# Shaping an antibody against a thioesterase domain

The target, a thioesterase domain-containing protein from Pseudomonadota: MKADEINQFLKQAFSGGQPPVVEAADGQTARCRIAYHPHQIRPGGTLSGPTMMALADTAAYALVLSAIGFQPLAVTTNLSIHFMRKPKPKDLIADVRMMKLGKSLAVMDVAIHSDGEEDLVAHSVVTYSIPPQSHGEQTGAA

The starting antibody Fv: VH: QVQLVQSGAEVKKPGASVKVSCKASGYDLAEYYLHWVRQAPGQGLEWMGYIKSEYGVTKYNEKFRGKATMTSDTSASTAYMELSSLRSDDTAVYYCARPEELELSFAYWGQGTTVTVSS VL: DIVMTQSPSTLSASVGDRVTITCKASQDIFDVVAWYQQKPGKAPKLLISDADDLQSGVPSRFSGSGSGTEFTLTISSLQPDDFATYFCQQLFDMQGTFGQGTKLEIK

A model of the two together, with the target as the first chain:
Amino acid sequence: MKADEINQFLKQAFSGGQPPVVEAADGQTARCRIAYHPHQIRPGGTLSGPTMMALADTAAYALVLSAIGFQPLAVTTNLSIHFMRKPKPKDLIADVRMMKLGKSLAVMDVAIHSDGEEDLVAHSVVTYSIPPQSHGEQTGAA
Amino acid sequence: QVQLVQSGAEVKKPGASVKVSCKASGYDLAEYYLHWVRQAPGQGLEWMGYIKSEYGVTKYNEKFRGKATMTSDTSASTAYMELSSLRSDDTAVYYCARPEELELSFAYWGQGTTVTVSS
Amino acid sequence: DIVMTQSPSTLSASVGDRVTITCKASQDIFDVVAWYQQKPGKAPKLLISDADDLQSGVPSRFSGSGSGTEFTLTISSLQPDDFATYFCQQLFDMQGTFGQGTKLEIK
């Protein structure tokens, strides 16, 4: 799937708030953005740990969709995250790289940083399971 | 061609430290996880940890926390593993290893570095 | 932590024999298992990834199978070059845990 197609699906799937925006996805890498909201009531707000975990998960899912096509039944089976630095009051960027694309699992490396900053705010490894009726490039069917 | 070349054998006394190097060629050291594996004489393989130089991320097997320190110098394409407060049971062969692209399994291995700790 | 239990520790066999080495994982690890061959004084050599994907240049007499918690390495007809130590490894949690190893010896 292309980035535009993924974004349309994510808008459909999110029942509240705004999903992260997919800026690029090519089946090997993806880039996602979540907007900074300057009207934070609580410490962290859109820069919080839970927000960064959701960004990592959604960005990894976007990469799965770009690699194997539409697969709504793919699910996260593992997510680990290390919070390395305090984010700047800017948008958060997730850069995702495919580490493994197997028969039943996709393992992805997620680097989160503040927009325009080289240093990472967080690093995550996200694993998705792929149902037996997988499509496209993953099973050798491509 | 991907190649991992390690530093030579070391003989150390208890209480000393040792720094093993792993020089990478044929790829950018920063872009791949690099793992360290220990093998004591006549024993199996033990995973020690990894470093991802691009992100400055390390993870250690809990057994080696405080014992091992993994670093890198990406401009020299070299990873390092330092062992502190050496004991006789630190005597082993130490390997660096790297996964293949789009795989997690260790396709590339250094030749190993023998560290001998003897009084 | 994920534990890999490998059996047997030592296996004696003759050229031409079929041998099977087993690994059990302490939890479901899907198919994220590698198998390695190691000869004395040498680094391990990757044979199989993802439980059953034979690496390029590895003889077709080697095969792997299994998923979930039980995995096997099979050598269909032993050759003199196959007498070595074999290790399974899980990578499901990125921690690279190895089994204890199986020394395959000539009978």
């Amino acid at each position: 799937m292309k980035a535009d197609e993924i974004n349309q699906f994510l808008k459909q799937a999110f029942s509240g708030g705004q999903p992260p925006v997919v800026e690029a996805a090519d089946g090997q890498t993806a880039r996602c953005r979540i907007a900074y909201h300057p009207h934070q009531i609580r410490p962290g707000g859109t820069l919080s740990g839970p927000t960064m975990m959701a960004l990592a998960d959604t960005a990894a899912y976007a990469l799965v969709l770009s690699a194997i096509g539409f697969q709504p039944l793919a699910v996260t089976t593992n997510l680990s995250i290390h919070f390395m630095r305090k984010p700047k009051p800017k948008d958060l960027i997730a850069d995702v790289r495919m580490m493994k694309l197997g028969k039943s699992l996709a393992v992805m490396d997620v680097a989160i940083h503040s927009d325009g900053e080289e240093d990472l705010v967080a690093h995550s490894v996200v694993t998705y399971s792929i149902p037996p009726q997988s499509h496209g490039e993953q099973t050798g069917a491509a | 061609q991907v190649q991992l070349v390690q530093s030579g054998a070391e003989v150390k006394k208890p209480g000393a430290s040792v720094k093993v190097s792993c020089k990478a060629s044929g790829y950018d050291l920063a872009e791949y996880y690099l793992h360290w594996v220990r093998q004591a004489p006549g024993q199996g393989l033990e995973w020690m940890g990894y470093i991802k130089s691009e992100y400055g991320v390390t993870k250690y097997n809990e057994k080696f926390r405080g014992k091992a320190t993994m670093t890198s110098d990406t401009s020299a394409s070299t990873a390092y593993m330092e062992l502190s407060s050496l004991r006789s049971d630190d005597t082993a062969v130490y390997y660096c290893a790297r996964p293949e692209e789009l795989e997690l399994s260790f396709a590339y291995w250094g030749q190993g570095t023998t560290v001998t700790v003897s009084s | 932590d994920i534990v890999m239990t490998q059996s047997p520790s030592t296996l004696s066999a003759s050229v031409g024999d079929r041998v099977t080495i087993t690994c059990k994982a302490s939890q479901d690890i899907f198919d994220v298992v590698a198998w390695y061959q190691q000869k004395p004084g040498k680094a391990p050599k990757l044979l199989i990834s993802d439980a059953d994907d034979l690496q390029s240049g590895v003889p077709s007499r080697f095969s792997g199978s299994g998923s979930g918690t039980e995995f096997t390495l099979t050598i269909s007809s032993l050759q003199p070059d196959d007498f070595a130590t074999y290790f399974c490894q899980q990578l499901f949690d990125m921690q690279g845990t190895f089994g204890q190893g199986t020394k395959l010896e000539i009978k």

The site lies mostly on the target's strands, where nonpolar M99 and L105 sit among charged R97, K100 and D109. Antibody residues are marked heavy or light, unmarked residues are the target's, and numbering runs sequentially along each chain. All structures and outcomes here are computed predictions, with no experimental test behind them. Each candidate modifies the best design so far, the incumbent.

## 1. Light D50→Y

Light D50, in CDR-L2, forms a salt bridge with K100. What happens when tyrosine replaces it?

The candidate underperforms badly in silico and is dropped. No reliable pose emerges for the tyrosine, but losing the charge that pairs with K100 is a plausible cause.

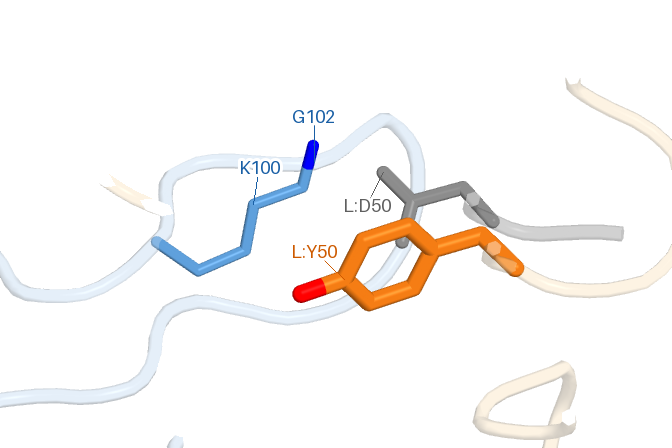
Light D50→Y near K100 and G102, with the old side chain gray, the new one orange and target residues blue. In every panel, a dashed line is a polar contact in that particular model; the discussion ignores those that don't recur across predictions.

## 2. Heavy Y55→R, heavy V57→Q and light M94→F

In CDR-H2, heavy Y55 lies against D109, A111, L120 and H123, and heavy V57 against M84 and H123. Light M94, in CDR-L3, meets M99. How does replacing all three fare?

It underperforms the incumbent by a wide margin. The arginine pairs with D95 but keeps only L120 of its former partners, the glutamine loses M84, and the phenylalanine adds V125. Thinner CDR-H2 packing may outweigh the gains, though no substitution is isolated.

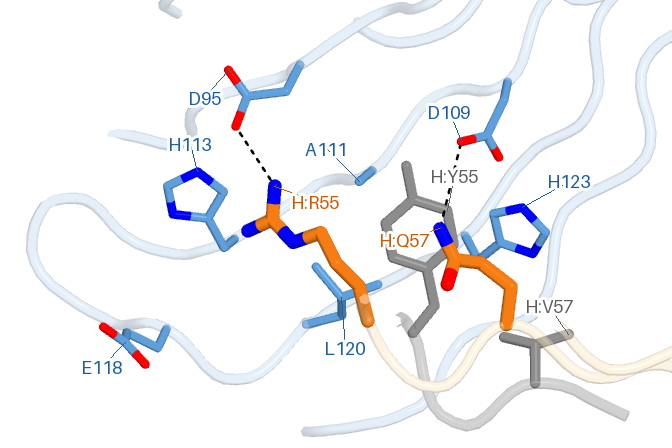
Heavy Y55→R and heavy V57→Q near D95, D109, A111, L120 and H123.

## 3. Heavy L102→G

Heavy L102, in CDR-H3, rests on M98. What does removing its side chain do?

This candidate outperforms the start in silico and becomes the incumbent. Glycine only grazes M99 and K100, and heavy K52 loses its salt bridge to D109, so the contacts do not explain the gain. The loop may simply settle with less strain.

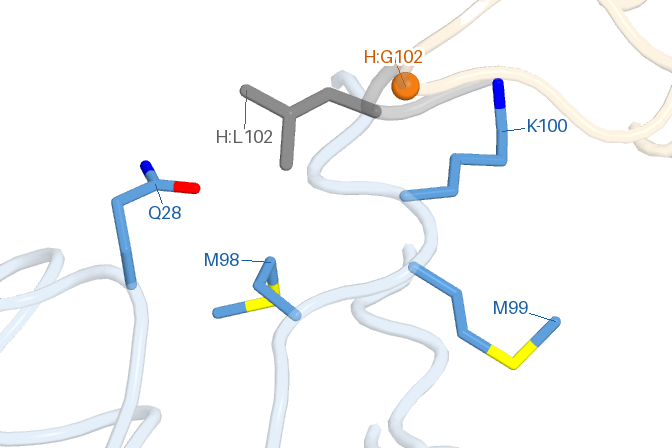
Heavy L102→G beside M98, M99 and K100.

## 4. Light V32→M

Light V32, in CDR-L1, now only brushes L105. How does methionine compare?

Methionine outperforms valine and is carried forward. It lies against both K100 and L105, suggesting that a longer, flexible side chain fills space that valine leaves open.

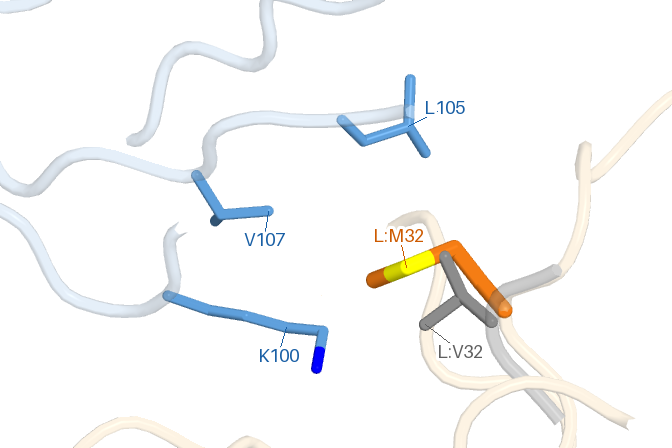
Light V32→M with K100, L105 and V107.

## 5. Heavy K52→L

Heavy K52, in CDR-H2, holds its positive charge near that of R97. Does a neutral leucine change matters?

The two designs run about level, and the incumbent stays. Leucine skims R97, D109 and H123, and heavy E31 gains a backbone hydrogen bond to R97. Any relief from repulsion may be offset as heavy Y33 and heavy Y55 lose hydrogen bonds to H123 and D109, respectively.

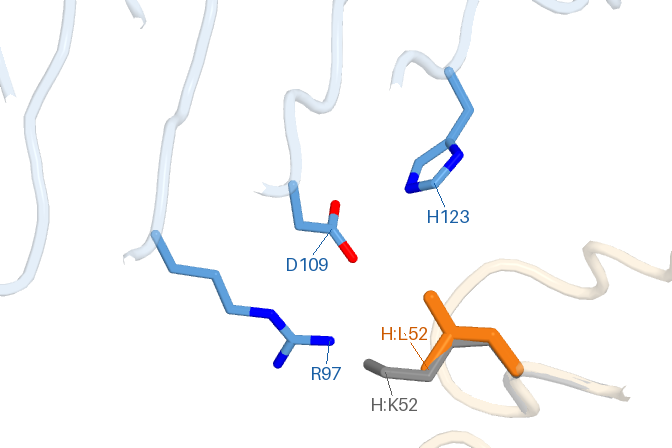
Heavy K52→L among R97, D109 and H123.

## 6. Heavy E103→D, light M32→V and light Q95→T

Heavy E103, in CDR-H3, pairs with K100, light M32 contacts K100 and L105, and light Q95, in CDR-L3, has no stable target partner. What do these substitutions do together?

They underperform in silico and are discarded. Aspartate keeps the salt bridge and adds a backbone hydrogen bond with M99, threonine stays uninvolved, and valine loses K100. Since valine reverses the change in candidate 4, it is the likeliest cause.

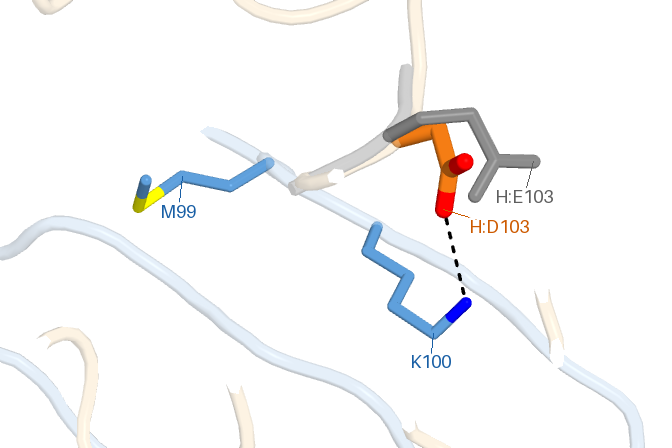
Heavy E103→D beside M99 and K100.

## 7. Heavy E103→V

What if heavy E103, with its salt bridge to K100, gives way to valine?

Valine underperforms, so glutamate remains. The new side chain hardly reaches M99, and both heavy L104 and light M32 lose their packing against K100. Light D31 picks up a salt bridge to that lysine, so the acid at heavy 103 may help hold K100 where its neighbors can pack around it.

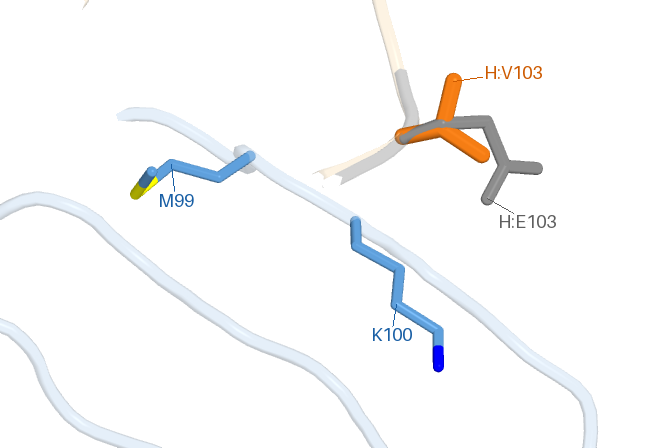
Heavy E103→V beside M99 and K100.

## 8. Heavy E31→K, heavy K52→L and light F92→Y

Heavy E31, in CDR-H1, has no lasting target contact, heavy K52 sits near R97, and light F92, in CDR-L3, leans on L105. How does this combination fare?

It outperforms the incumbent in silico, and all three substitutions are kept. The tyrosine retains L105, adds packing against N78, and hydrogen-bonds to the side chain and backbone of T77. Heavy K31 makes a backbone hydrogen bond to R97, while heavy L52 makes only faint contact. The added hydroxyl is an appealing explanation, as leucine alone changes little, but the credit cannot be separated.

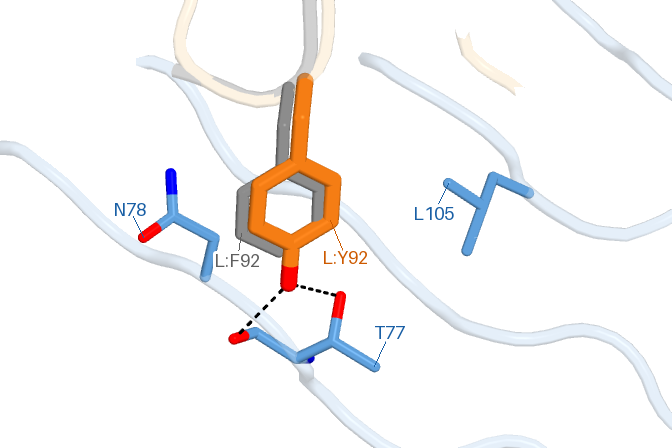
Light F92→Y with T77, N78 and L105.

## 9. Heavy L52→N

Heavy L52 skims R97, D109 and H123. What does a polar amide do here?

The result is essentially a tie, and leucine stays. Asparagine hydrogen-bonds to D109 and H123, but light Y92 loses N78 and light M94 loses V125, which may cancel the benefit.

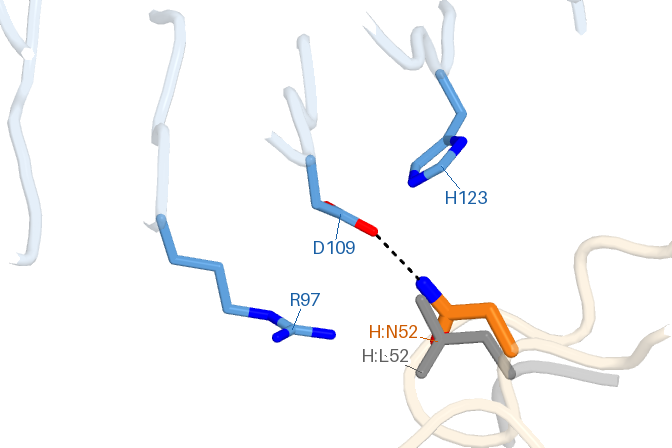
Heavy L52→N among R97, D109 and H123.

## 10. Heavy G102→D, heavy E103→Y and light Y92→N

Heavy G102 grazes M99, K100 and L101, heavy E103 pairs with K100, and light Y92 engages T77, N78 and L105. What follows from changing all three?

The candidate underperforms severely and is set aside. Aspartate scarcely meets K100, the new tyrosine finds no stable partner, and asparagine only brushes L105 and T127. Losing both the salt bridge and the T77 hydrogen bonds probably matters, in unknown proportions.

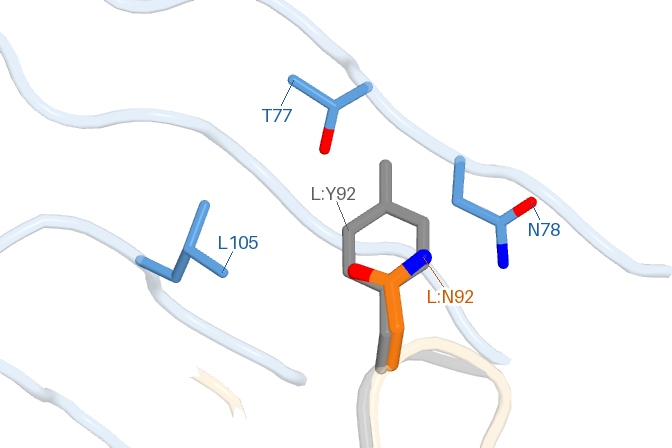
Light Y92→N with T77, N78 and L105.

## 11. Light M32→W

Light M32 sits against K100 and L105. How does the larger tryptophan do?

It greatly underperforms methionine in silico and is not kept. The ring adds A106 and V107, but light Y92 loses N78 and its bond to the T77 backbone, and heavy E54 loses its salt bridge to R97. Rigid bulk may shift the whole antibody.

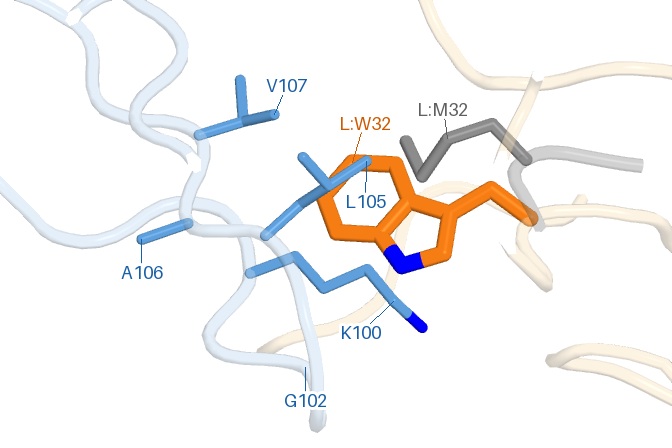
Light M32→W near K100, L105, A106 and V107.

## 12. Heavy G56→I

Heavy G56, in CDR-H2, has only a glancing contact with M84. Does adding a side chain matter?

Performance is about unchanged, so glycine stays. Isoleucine touches M84 just as faintly, suggesting a position at the edge of the interface.

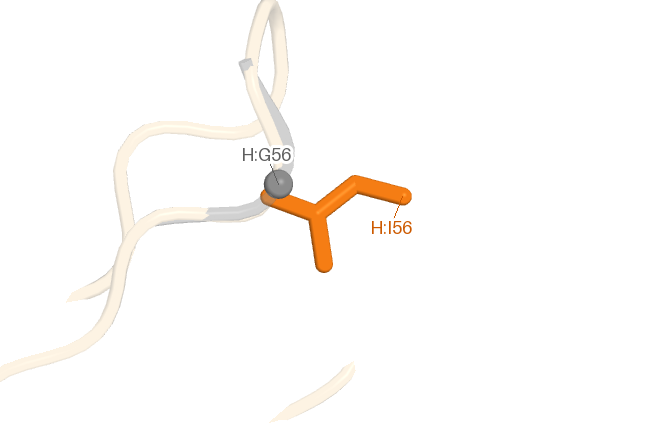
Heavy G56→I, with no target residue near enough to draw.

## 13. Light D31→Y

Light D31, in CDR-L1, just reaches S104. What does tyrosine bring?

It roughly matches the incumbent, which remains in place. Tyrosine hydrogen-bonds to the backbones of K103, S104 and L105 and lies against the latter two. These added contacts leave the tie unexplained.

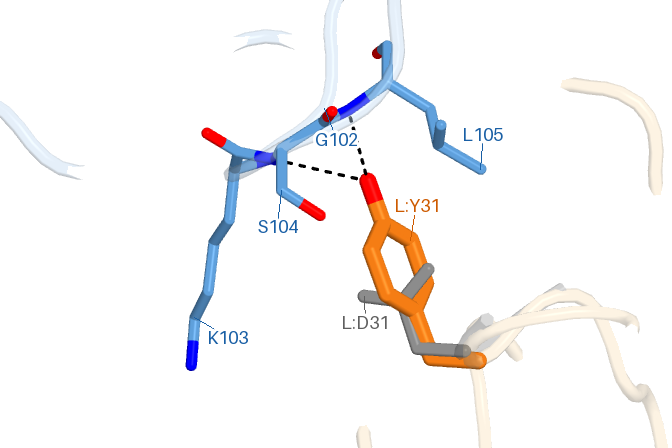
Light D31→Y along G102, K103, S104 and L105.

## 14. Light F30→L

Light F30, in CDR-L1, covers T77 and L105. How does leucine serve in its place?

By a large margin it underperforms in silico, and phenylalanine is retained. Leucine contacts S104 and L105 but not T77, while light Y92 loses its hold on T77 and N78. The aromatic ring appears to support that neighboring tyrosine.

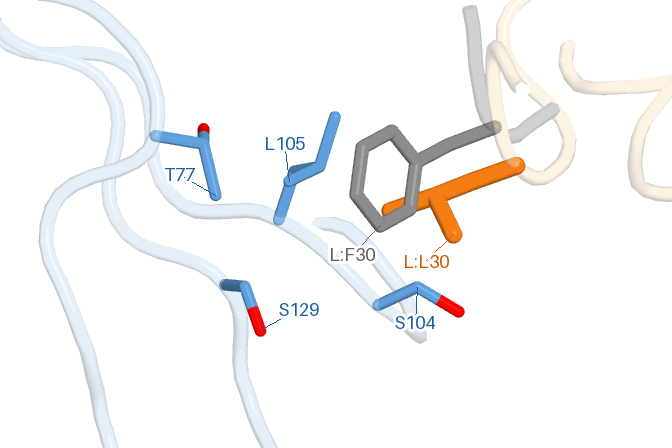
Light F30→L near T77, S104, L105 and S129.

## 15. Heavy K31→G, heavy E103→D and light Q55→E

Heavy K31 bonds to R97 through its backbone, heavy E103 pairs with K100, and light Q55, in CDR-L2, has no regular target contact. What is the joint effect?

The candidate comes out about even and is not adopted. Glycine keeps the backbone bond, aspartate keeps the salt bridge and adds a backbone bond with M99, and light E55 stays uninvolved. Heavy E54 loses its pairing with R97. The tie suggests that neither the lysine side chain nor the acid's exact length is essential.

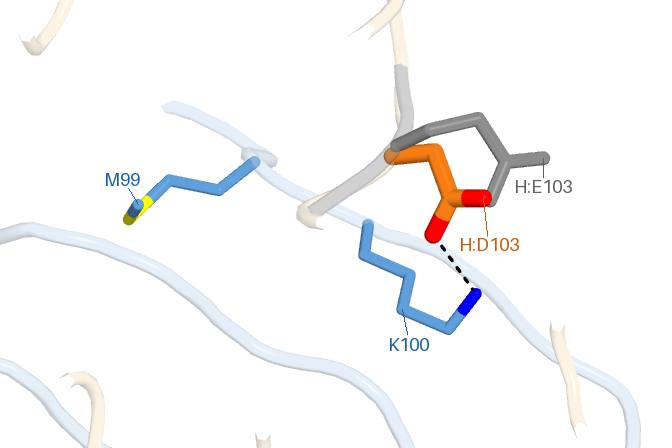
Heavy E103→D next to M99 and K100.

## What this target wants

Candidate 8 is the overall best and far outperforms the start in silico. It carries heavy E31→K, heavy K52→L, heavy L102→G, light V32→M and light F92→Y.

Its sequence: VH: QVQLVQSGAEVKKPGASVKVSCKASGYDLAKYYLHWVRQAPGQGLEWMGYILSEYGVTKYNEKFRGKATMTSDTSASTAYMELSSLRSDDTAVYYCARPEEGELSFAYWGQGTTVTVSS VL: DIVMTQSPSTLSASVGDRVTITCKASQDIFDMVAWYQQKPGKAPKLLISDADDLQSGVPSRFSGSGSGTEFTLTISSLQPDDFATYFCQQLYDMQGTFGQGTKLEIK

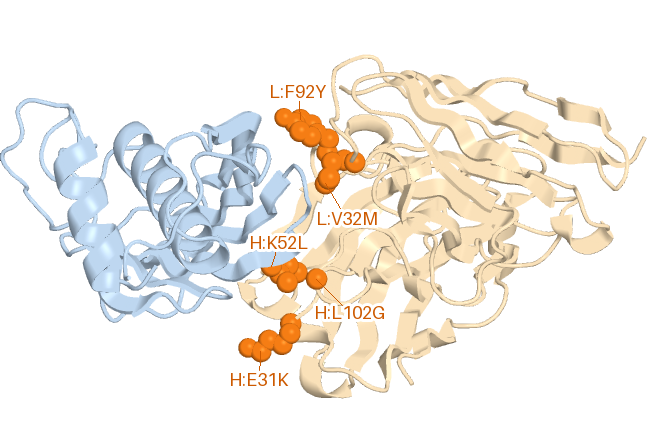
The final complex, with the target pale blue, the antibody pale orange and side chains that differ from the start as orange spheres.

Around T77 and L105, the predictions favor an aromatic pair: phenylalanine at light 30 and a hydrogen-bonding tyrosine at light 92. Around K100 they favor acids at light 50 and heavy 103, with flexible methionine at light 32 and glycine rather than leucine at heavy 102.

Heavy Y33, heavy L104 and light M94 cover M99 in the modelled interface, while heavy Y55 and heavy V57 cover the patch around H123. Heavy Y33 also hydrogen-bonds to D109, and heavy E54 pairs with R97. Heavy 52, heavy 56 and light 31 tolerate the alternatives tried.

The predictions disfavor removing either acid from K100, shrinking light F30 or putting tryptophan at light 32. More tentatively, they argue against making heavy 55 and heavy 57 more polar. New contacts are best judged alongside those they displace.